# Side-chain replacements in a minibinder against C1D

The target was nuclear nucleic acid-binding protein C1D from Triparma.

Target sequence: MESSDLSPLRSTLTSLCSIEENLAPLLKRQAEQNALMEKIKRGEEDGAVLDLQEVAEVQTAIALAYSTIRYIHARLLGNKVEKDDEIMDGLKGCRGVMKRLRERKEKEGKEGTAGAKRQKLEK

Starting binder: MSKVSKLINKGDNLFKSGSSPEDMAEIAIAMIKFLKEEILEIAKEKLSPEEYKKFKKEIRDDLA

Structure prediction before any mutation:
């Protein structure tokens, strides 16, 4: 049995383990966000603020992980995942949301750092 | 992979509704567990005991 015949299985296991490692901190952060939301709902507002961008990022990352696992499963069954497959729609949707969230964060960062050191303030 | 198929039905419903990310994450973790088990069983059936031991060692090394 040649080792090249096993490369797809090895790669797939490595990918699954990587996704699992990424999911653990996301689930923890999701639980923290939920606890904060409940605290705010109860009126226990001791200066805590829910970061809605981070909430969206965590939820979208979880959805992306799920869609990726669906893709892996289909490929393990020997299925070709076509461009118009619902799995691909899900992956594209999640990636698009992540891109939009990143662009929003960068825009807010530029506004917050408009007077950043070494910017156009010398002269 | 009938265990994974049952999880897919629930997970797809959660994905489409956009509700309960914590439930979706739990389903994803369960799917990973079953998929890893299936892949290891396939490798065990295709490989000699020595090759299977090497295969598992390579996976461990990749993750380190």
């Amino acid at each position: 049995m040649e080792s090249s015949d096993l490369s797809p299985l090895r790669s797939t296991l490595t990918s699954l383990c990587s996704i699992e490692e990424n999911l653990a901190p996301l689930l923890k952060r999701q639980a923290e966000q939920n606890a904060l939301m409940e605290k705010i709902k109860r009126g226990e507002e001791d200066g805590a603020v829910l970061d809605l961008q981070e909430v969206a990022e965590v939820q979208t990352a979880i959805a992306l992980a799920y869609s990726t696992i669906r893709y892996i499963h289909a490929r393990l069954l020997g299925n070709k995942v076509e461009k118009d497959d619902e799995i691909m729609d899900g992956l594209k949707g999640c990636r698009g949301v992540m891109k939009r969230l990143r662009e929003r964060k960068e825009k807010e960062g530029k506004e917050g750092t408009a007077g950043a050191k070494r910017q156009k303030l010398e002269k | 992979m009938s265990k994974v198929s049952k999880l897919i039905n629930k997970g797809d419903n959660l994905f489409k509704s956009g509700s309960s990310p914590e439930d979706m994450a739990e389903i994803a973790i369960a799917m990973i567990k079953f998929l890893k088990e299936e892949i290891l069983e396939i490798a065990k059936e295709k490989l000699s005991p020595e090759e299977y031991k090497k295969f598992k060692k390579e996976i461990r090394d990749d993750l380190a």

Nothing was measured at the bench: every structure and every outcome was a computational prediction.

## D12N

The first mutant carried D12N in the binder's first helix, where the aspartate formed a salt bridge with target R70 and hydrogen-bonded to target Y66 through both side chain and backbone. Predicted binding was sharply reduced. Asparagine managed a hydrogen bond to R70, but the salt bridge and the bonds to Y66 were gone. Since the two side chains are nearly the same size, the site probably depended on the carboxylate's charge and its ability to accept hydrogen bonds.

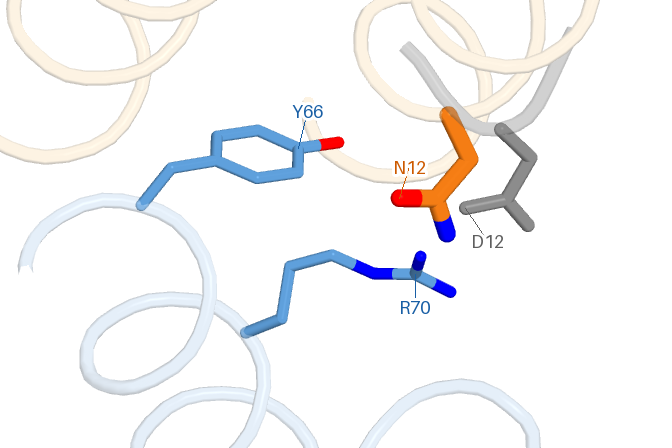
D12N beside target Y66 and R70, with the old binder laid onto the new pose, the old side chain gray, the new one orange and target residues blue. In every panel, a dashed line is a polar contact in that particular model; the discussion ignores those that don't recur across predictions.

## I32L, L35Q, E51R and E58K

In the binder's second helix, I32 lay against target L16, I19, E20 and I69, and L35 against target L16 and H73. In the third, E51 had no steady partner and E58 paired with target R10. With I32L, L35Q, E51R and E58K, the design was a far poorer predicted binder.

L32 no longer reached I19, Q35 put an amide beside the nonpolar L16, and K58 brought a positive charge close to R10, which also lost its salt bridge to binder D62. Any of these could have outweighed a new hydrogen bond from Q35 to the target's I69 backbone and a salt bridge from R51 to target E2.

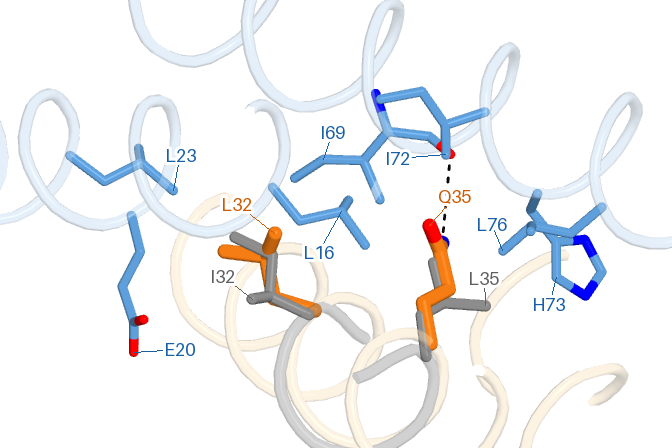
I32L and L35Q among target L16, E20, I69, H73 and L76.

## E22S, A28F, F55E and I59Q

This mutant combined E22S and A28F in the second helix with F55E and I59Q in the third. E22 had touched target Q30, and A28 had grazed target L23 and I69. F55 had covered target L6, L9, R10 and L13, sharing the last two with binder I59.

The mutant was predicted to bind far worse, and no reliable complex emerged to inspect. Placing a carboxylate among leucines and crowding a phenyl ring into an alanine's space were both plausible causes.

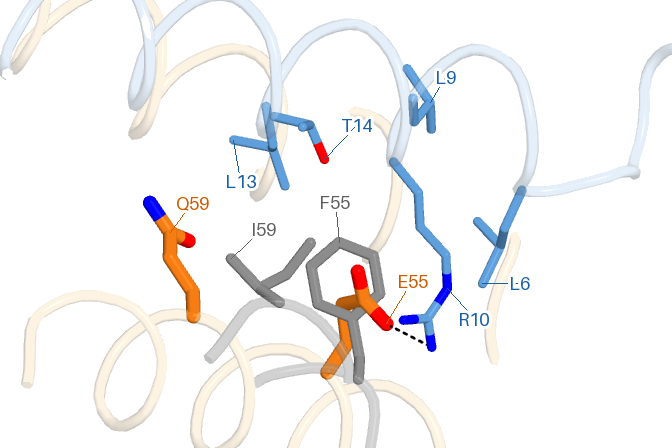
F55E and I59Q with target L6, L9, R10, L13 and T14.

## F15P, E22N, K46R and E58N

F15P replaced a first-helix ring nestled among target A63, Y66, G90 and C94. Alongside it, E22N and E58N altered the partners of target Q30 and R10, and K46R changed a residue without a steady contact. Predicted binding fell steeply.

Neither P15 nor N22 held a lasting contact, while R46 brushed target L6 and N58 touched R10 without a salt bridge. Binder V4 and I8 lost contacts too. That made proline the leading suspect, since it removed the aromatic ring and tends to disrupt helices, though it was never tested alone.

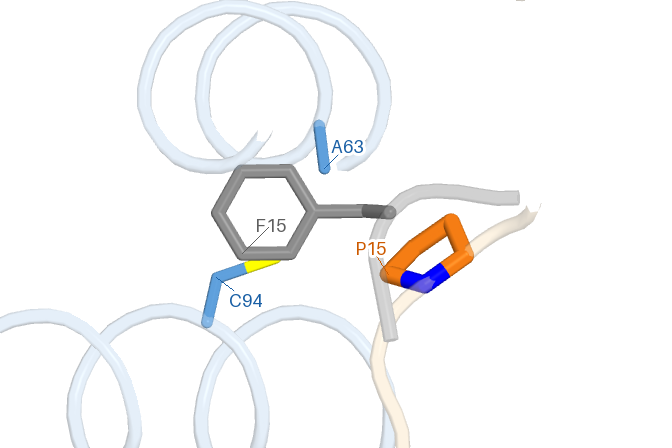
F15P near target A63 and C94, with the old binder laid onto the new pose.

## D62M

Near the end of the binder's third helix, D62M replaced an aspartate that formed a salt bridge with target R10. The replacement was predicted to be neutral, and the starting design remained the incumbent. Methionine lay along R10 instead, so either the salt bridge was worth little or the new packing made up for it.

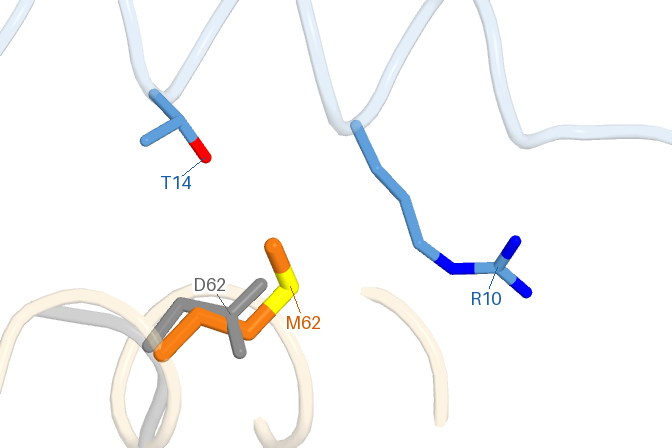
D62M beside target R10 and T14.

## E22D

E22D shortened the glutamate near the start of the second helix that rested on target Q30. This mutant was predicted to bind more weakly. Aspartate exchanged that contact for a hydrogen bond to target N34, and binder F15 lost touch with target Y66. With the charge unchanged, the shorter reach or the lost packing may have been responsible.

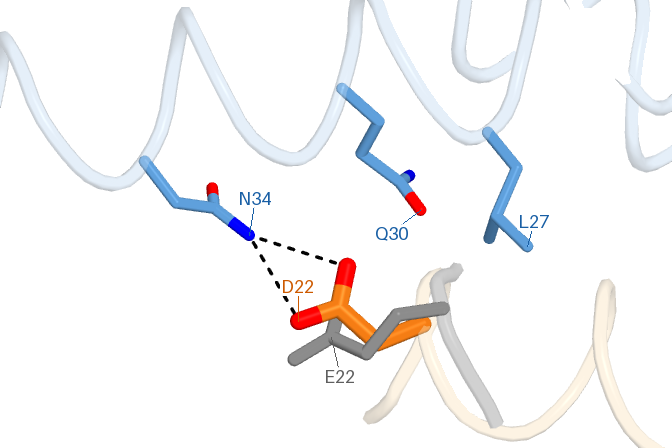
E22D with target L27, Q30 and N34.

## M1F, M24L, L35I and A64Q

M1F and A64Q changed the binder's ends, where M1 touched target L76 and A64 had no steady partner. M24L and L35I changed the second helix, where M24 met target I62, A63 and Y66, and L35 met target L16 and H73. The mutant was predicted to bind better and became the incumbent, carrying all four replacements forward.

F1 settled against target H73 and L77, L24 kept I62 and Y66, I35 kept both its neighbors, and Q64 stayed free. Binder M31 also gained target R70, and binder L63 gained target T14. A better hydrophobic fit seemed likely, but no single replacement could take the credit.

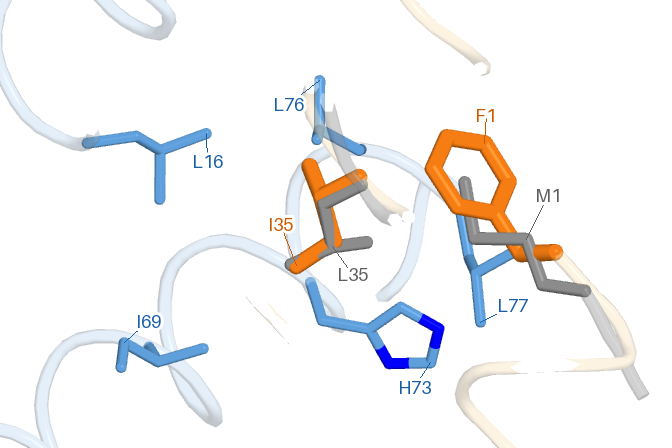
L35I and M1F with target L16, I69, H73, L76 and L77.

## A25W

A25W put tryptophan in place of a second-helix alanine that touched target I62. Predicted binding was essentially unchanged, so alanine stayed. The indole spread across target L23, L27 and I62 and hydrogen-bonded to the L23 backbone. There was apparently room for a large group here, but the contacts did not explain why filling it gained nothing.

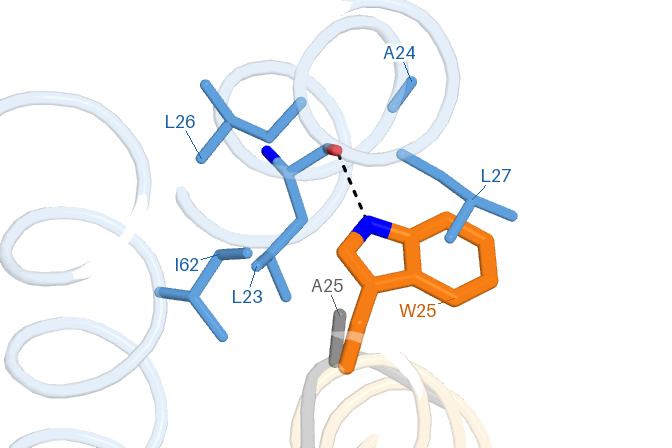
A25W among target L23, L26, L27 and I62.

## D62M on the new background

D62M was now made in the updated incumbent, where the aspartate still paired with target R10. This time predicted binding was improved, and the replacement was kept.

Methionine lay against target L13 and C17, a nonpolar surface well suited to its flexible thioether side chain. Binder E38 gained a hydrogen bond to target H73 and binder I42 reached target L76, although the binder's F1 and K36 shed some contacts. The earlier, neutral methionine had stayed beside R10, so the benefit probably depended on a background that let it reach this patch.

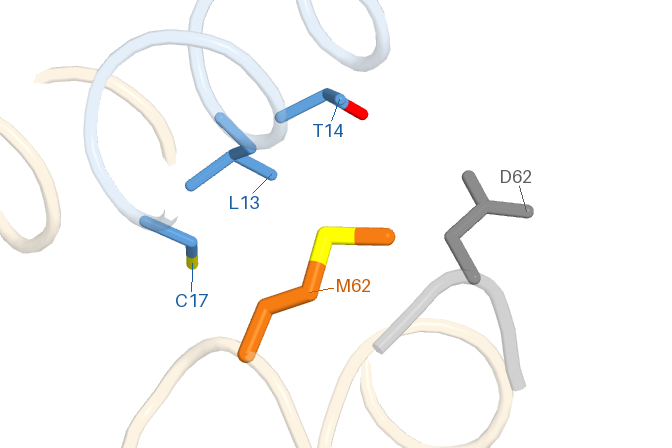
D62M with target L13, T14 and C17, the old binder laid onto the new pose.

## L24F, I29V, I35L and I39M

L24F, I29V, I35L and I39M ran along the second helix. On the target, these positions respectively contacted I62, A63 and Y66; L23; L16 and H73; and L9, T12, L13 and L76. The result was a much poorer predicted binder.

L35 and M39 kept the same neighbors, but F24 lost I62 and V29 slipped away from L23. Binder F15 also lost target Y66, G90 and C94. The new ring at 24 may have displaced it; in any case, staying hydrophobic was not enough.

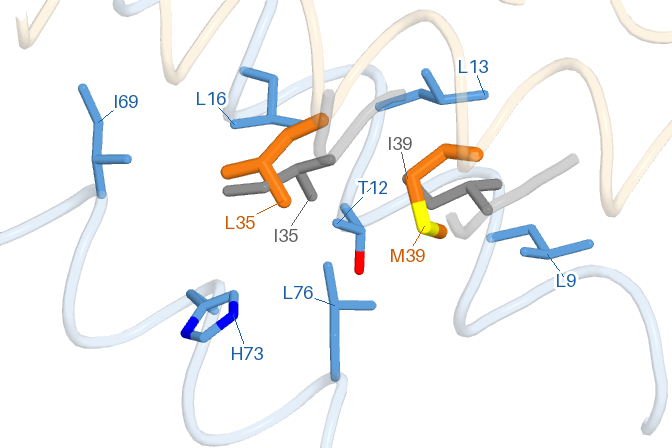
I39M and I35L among target L9, T12, L13, L16, H73 and L76.

## G11S, I27V, I35R and E58D

G11S and I27V changed binder residues in glancing contact with target Y66. I35R replaced the side chain lying against target L16 and H73, and E58D shortened the partner of target R10. Together they were predicted to be strongly deleterious, and the binder could not be placed with confidence. Burying arginine at a largely nonpolar site was a likely cause, though the added bulk at 11 could also have mattered.

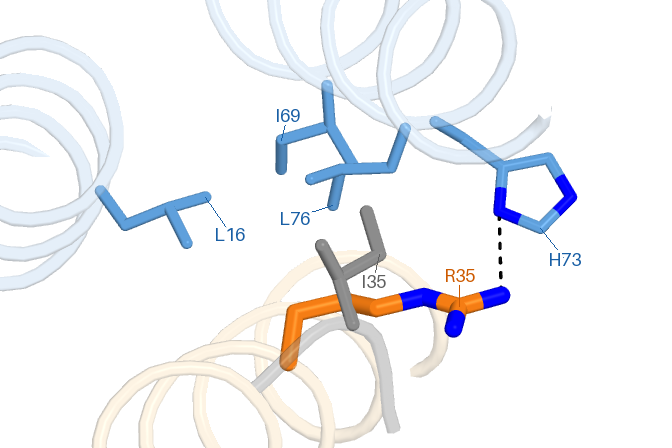
I35R with target L16, I69, H73 and L76.

## A25I

Binder A25, now touching target L27 and I62, was replaced with isoleucine. The mutant was predicted to bind about as well as the incumbent and was not retained. Isoleucine kept both contacts and added target L23 and L26. As with tryptophan, the position seemed to accept a larger hydrophobic group without rewarding it.

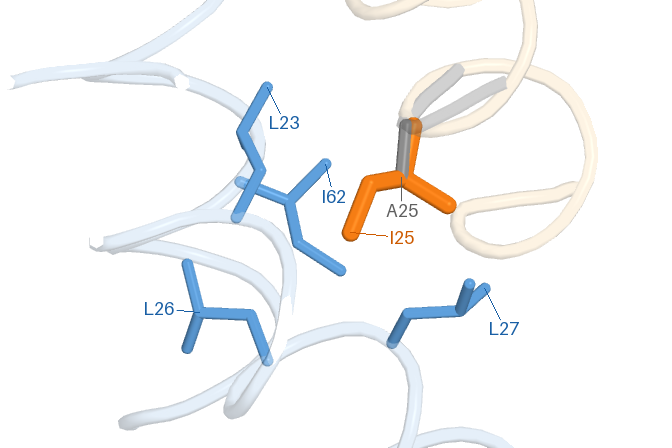
A25I among target L23, L26, L27 and I62.

## V4H, A28Y, I42M and M62L

V4H, A28Y, I42M and M62L spanned all three binder helices. V4 had leaned on target H73, and A28 had skimmed target L23, Y66 and I69. I42 had met target L9 and L76, and M62 target L13 and C17.

Predicted binding was greatly reduced, with no trustworthy arrangement of the two chains. Both mutants with an aromatic ring at 28 had ended this way, suggesting a tight space, although each carried other replacements.

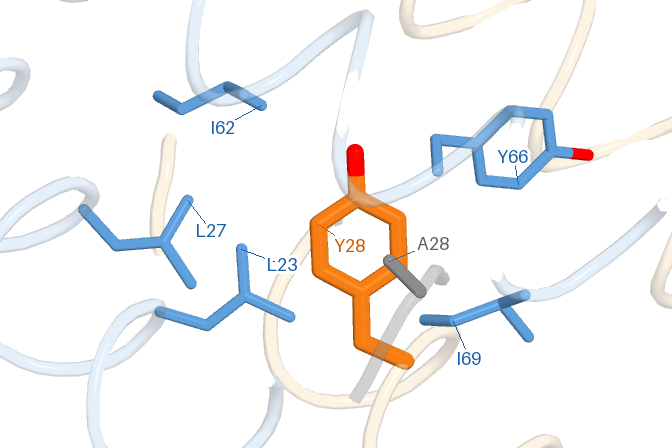
A28Y with target L23, L27, I62, Y66 and I69.

## G11I

G11I added a branched side chain to the first helix, where glycine made only faint contact with target Y66. The mutant was predicted to bind far more weakly. Isoleucine pressed against the tyrosine, but the backbone hydrogen bonds from binder I8 and D12 to Y66 disappeared, as did the contact between I8 and target R70. Glycine had probably left the space that let Y66 approach the binder's backbone.

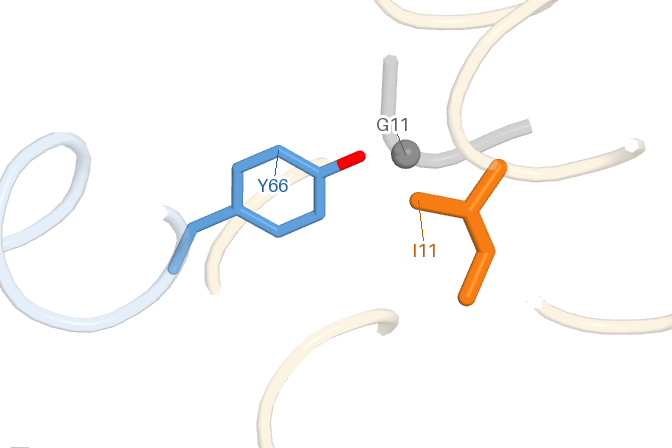
G11I beside target Y66.

## F15L, S17T, I35V and I39L

F15L replaced the ring among target A63, Y66, G90 and C94, and S17T changed a residue with no steady partner. I35V altered the neighbor of target L16 and H73, and I39L that of target L9, T12, L13 and L76. This combination was predicted to bind much worse.

L15 no longer reached G90 or C94, whereas V35 and L39 kept their partners and T17 stayed free. The binder's E38, I42 and M62 lost contact with target H73, L76 and L13, respectively. The smaller side chain at 15 may have contributed, but its effect could not be separated from the rest.

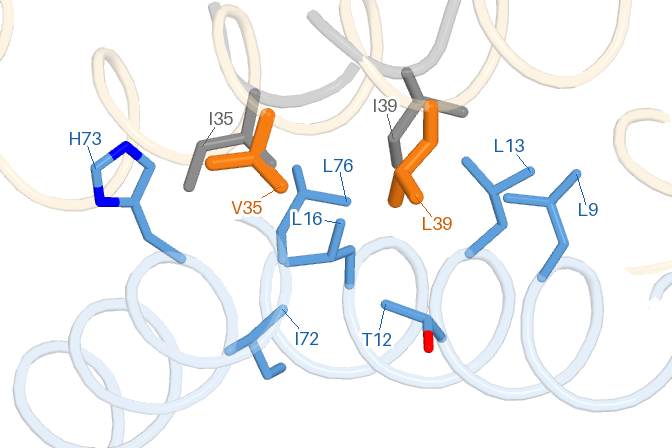
I39L and I35V among target L9, T12, L13, L16, H73 and L76.

## E58Q

E58Q removed the charge from the third-helix glutamate paired with target R10. Predicted binding was about the same, and the incumbent stood. Glutamine only grazed the arginine, suggesting that this salt bridge contributed little, in contrast to the one made by binder D12.

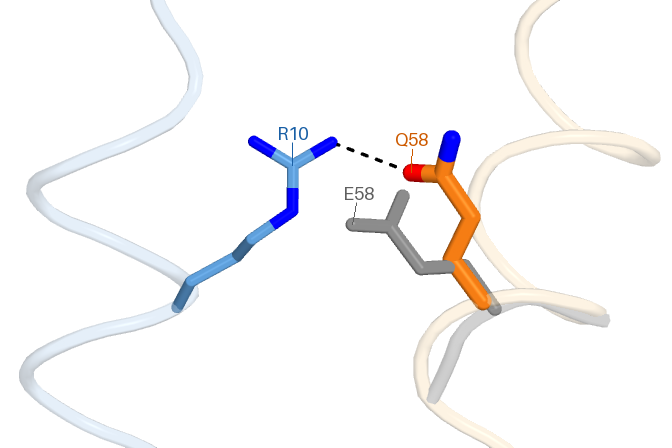
E58Q beside target R10.

## I29M

I29M replaced a second-helix isoleucine resting on target L23. The change was predicted to be neutral and was not carried forward. Methionine kept L23 and also reached target E20, so a flexible hydrophobic chain apparently served as well as the branched one.

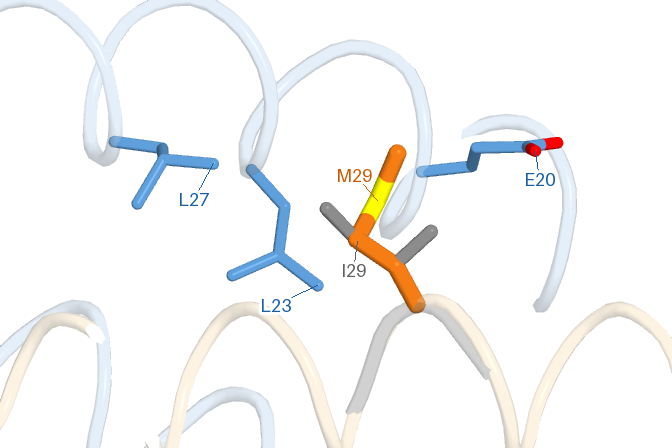
I29M with target E20, L23 and L27.

## The final design and what the predictions favored

The best design carried M1F, M24L, L35I, D62M and A64Q. It was predicted to bind far better than the starting design, with a confidently modelled interface.

Final binder: FSKVSKLINKGDNLFKSGSSPEDLAEIAIAMIKFIKEEILEIAKEKLSPEEYKKFKKEIRDMLQ

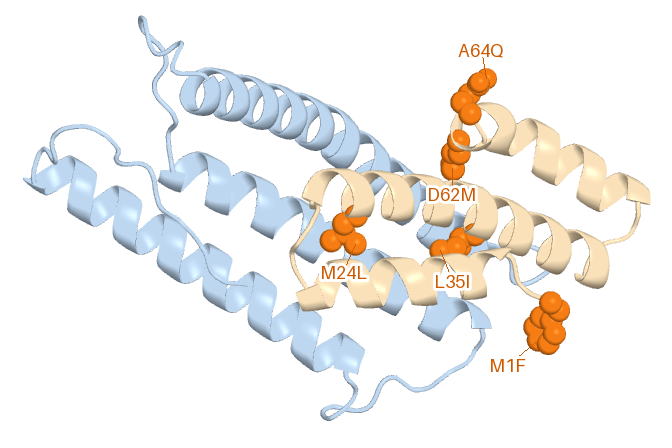
The final complex, with the target pale blue, the binder pale orange and side chains that differ from the start as orange spheres.

The predictions favored a precise fit of the binder's first helix around target Y66 and R70. Single replacements gave the firmest evidence: aspartate at 12 for its salt bridge and hydrogen bonds, and glycine at 11, apparently to leave room for the tyrosine. Combined mutants also pointed to phenylalanine at 15, reaching target G90 and C94.

Along the second helix, they favored aliphatic side chains against the target's leucine-rich surface, with leucine at 24 and isoleucine at 32, 35 and 39, though these were only varied in groups. In the third helix, methionine at 62 helped when it could reach target L13 and C17. Binder positions 25 and 29 accepted some other hydrophobic residues without predicted gain, and the charge at 58 was dispensable.

The predictions argued directly against neutralizing binder D12, putting a bulky residue at 11 or shortening binder E22. Less directly, they argued against proline or leucine at 15, aromatic rings at 24 or 28, and polar or charged side chains at the hydrophobic positions 35 and 55.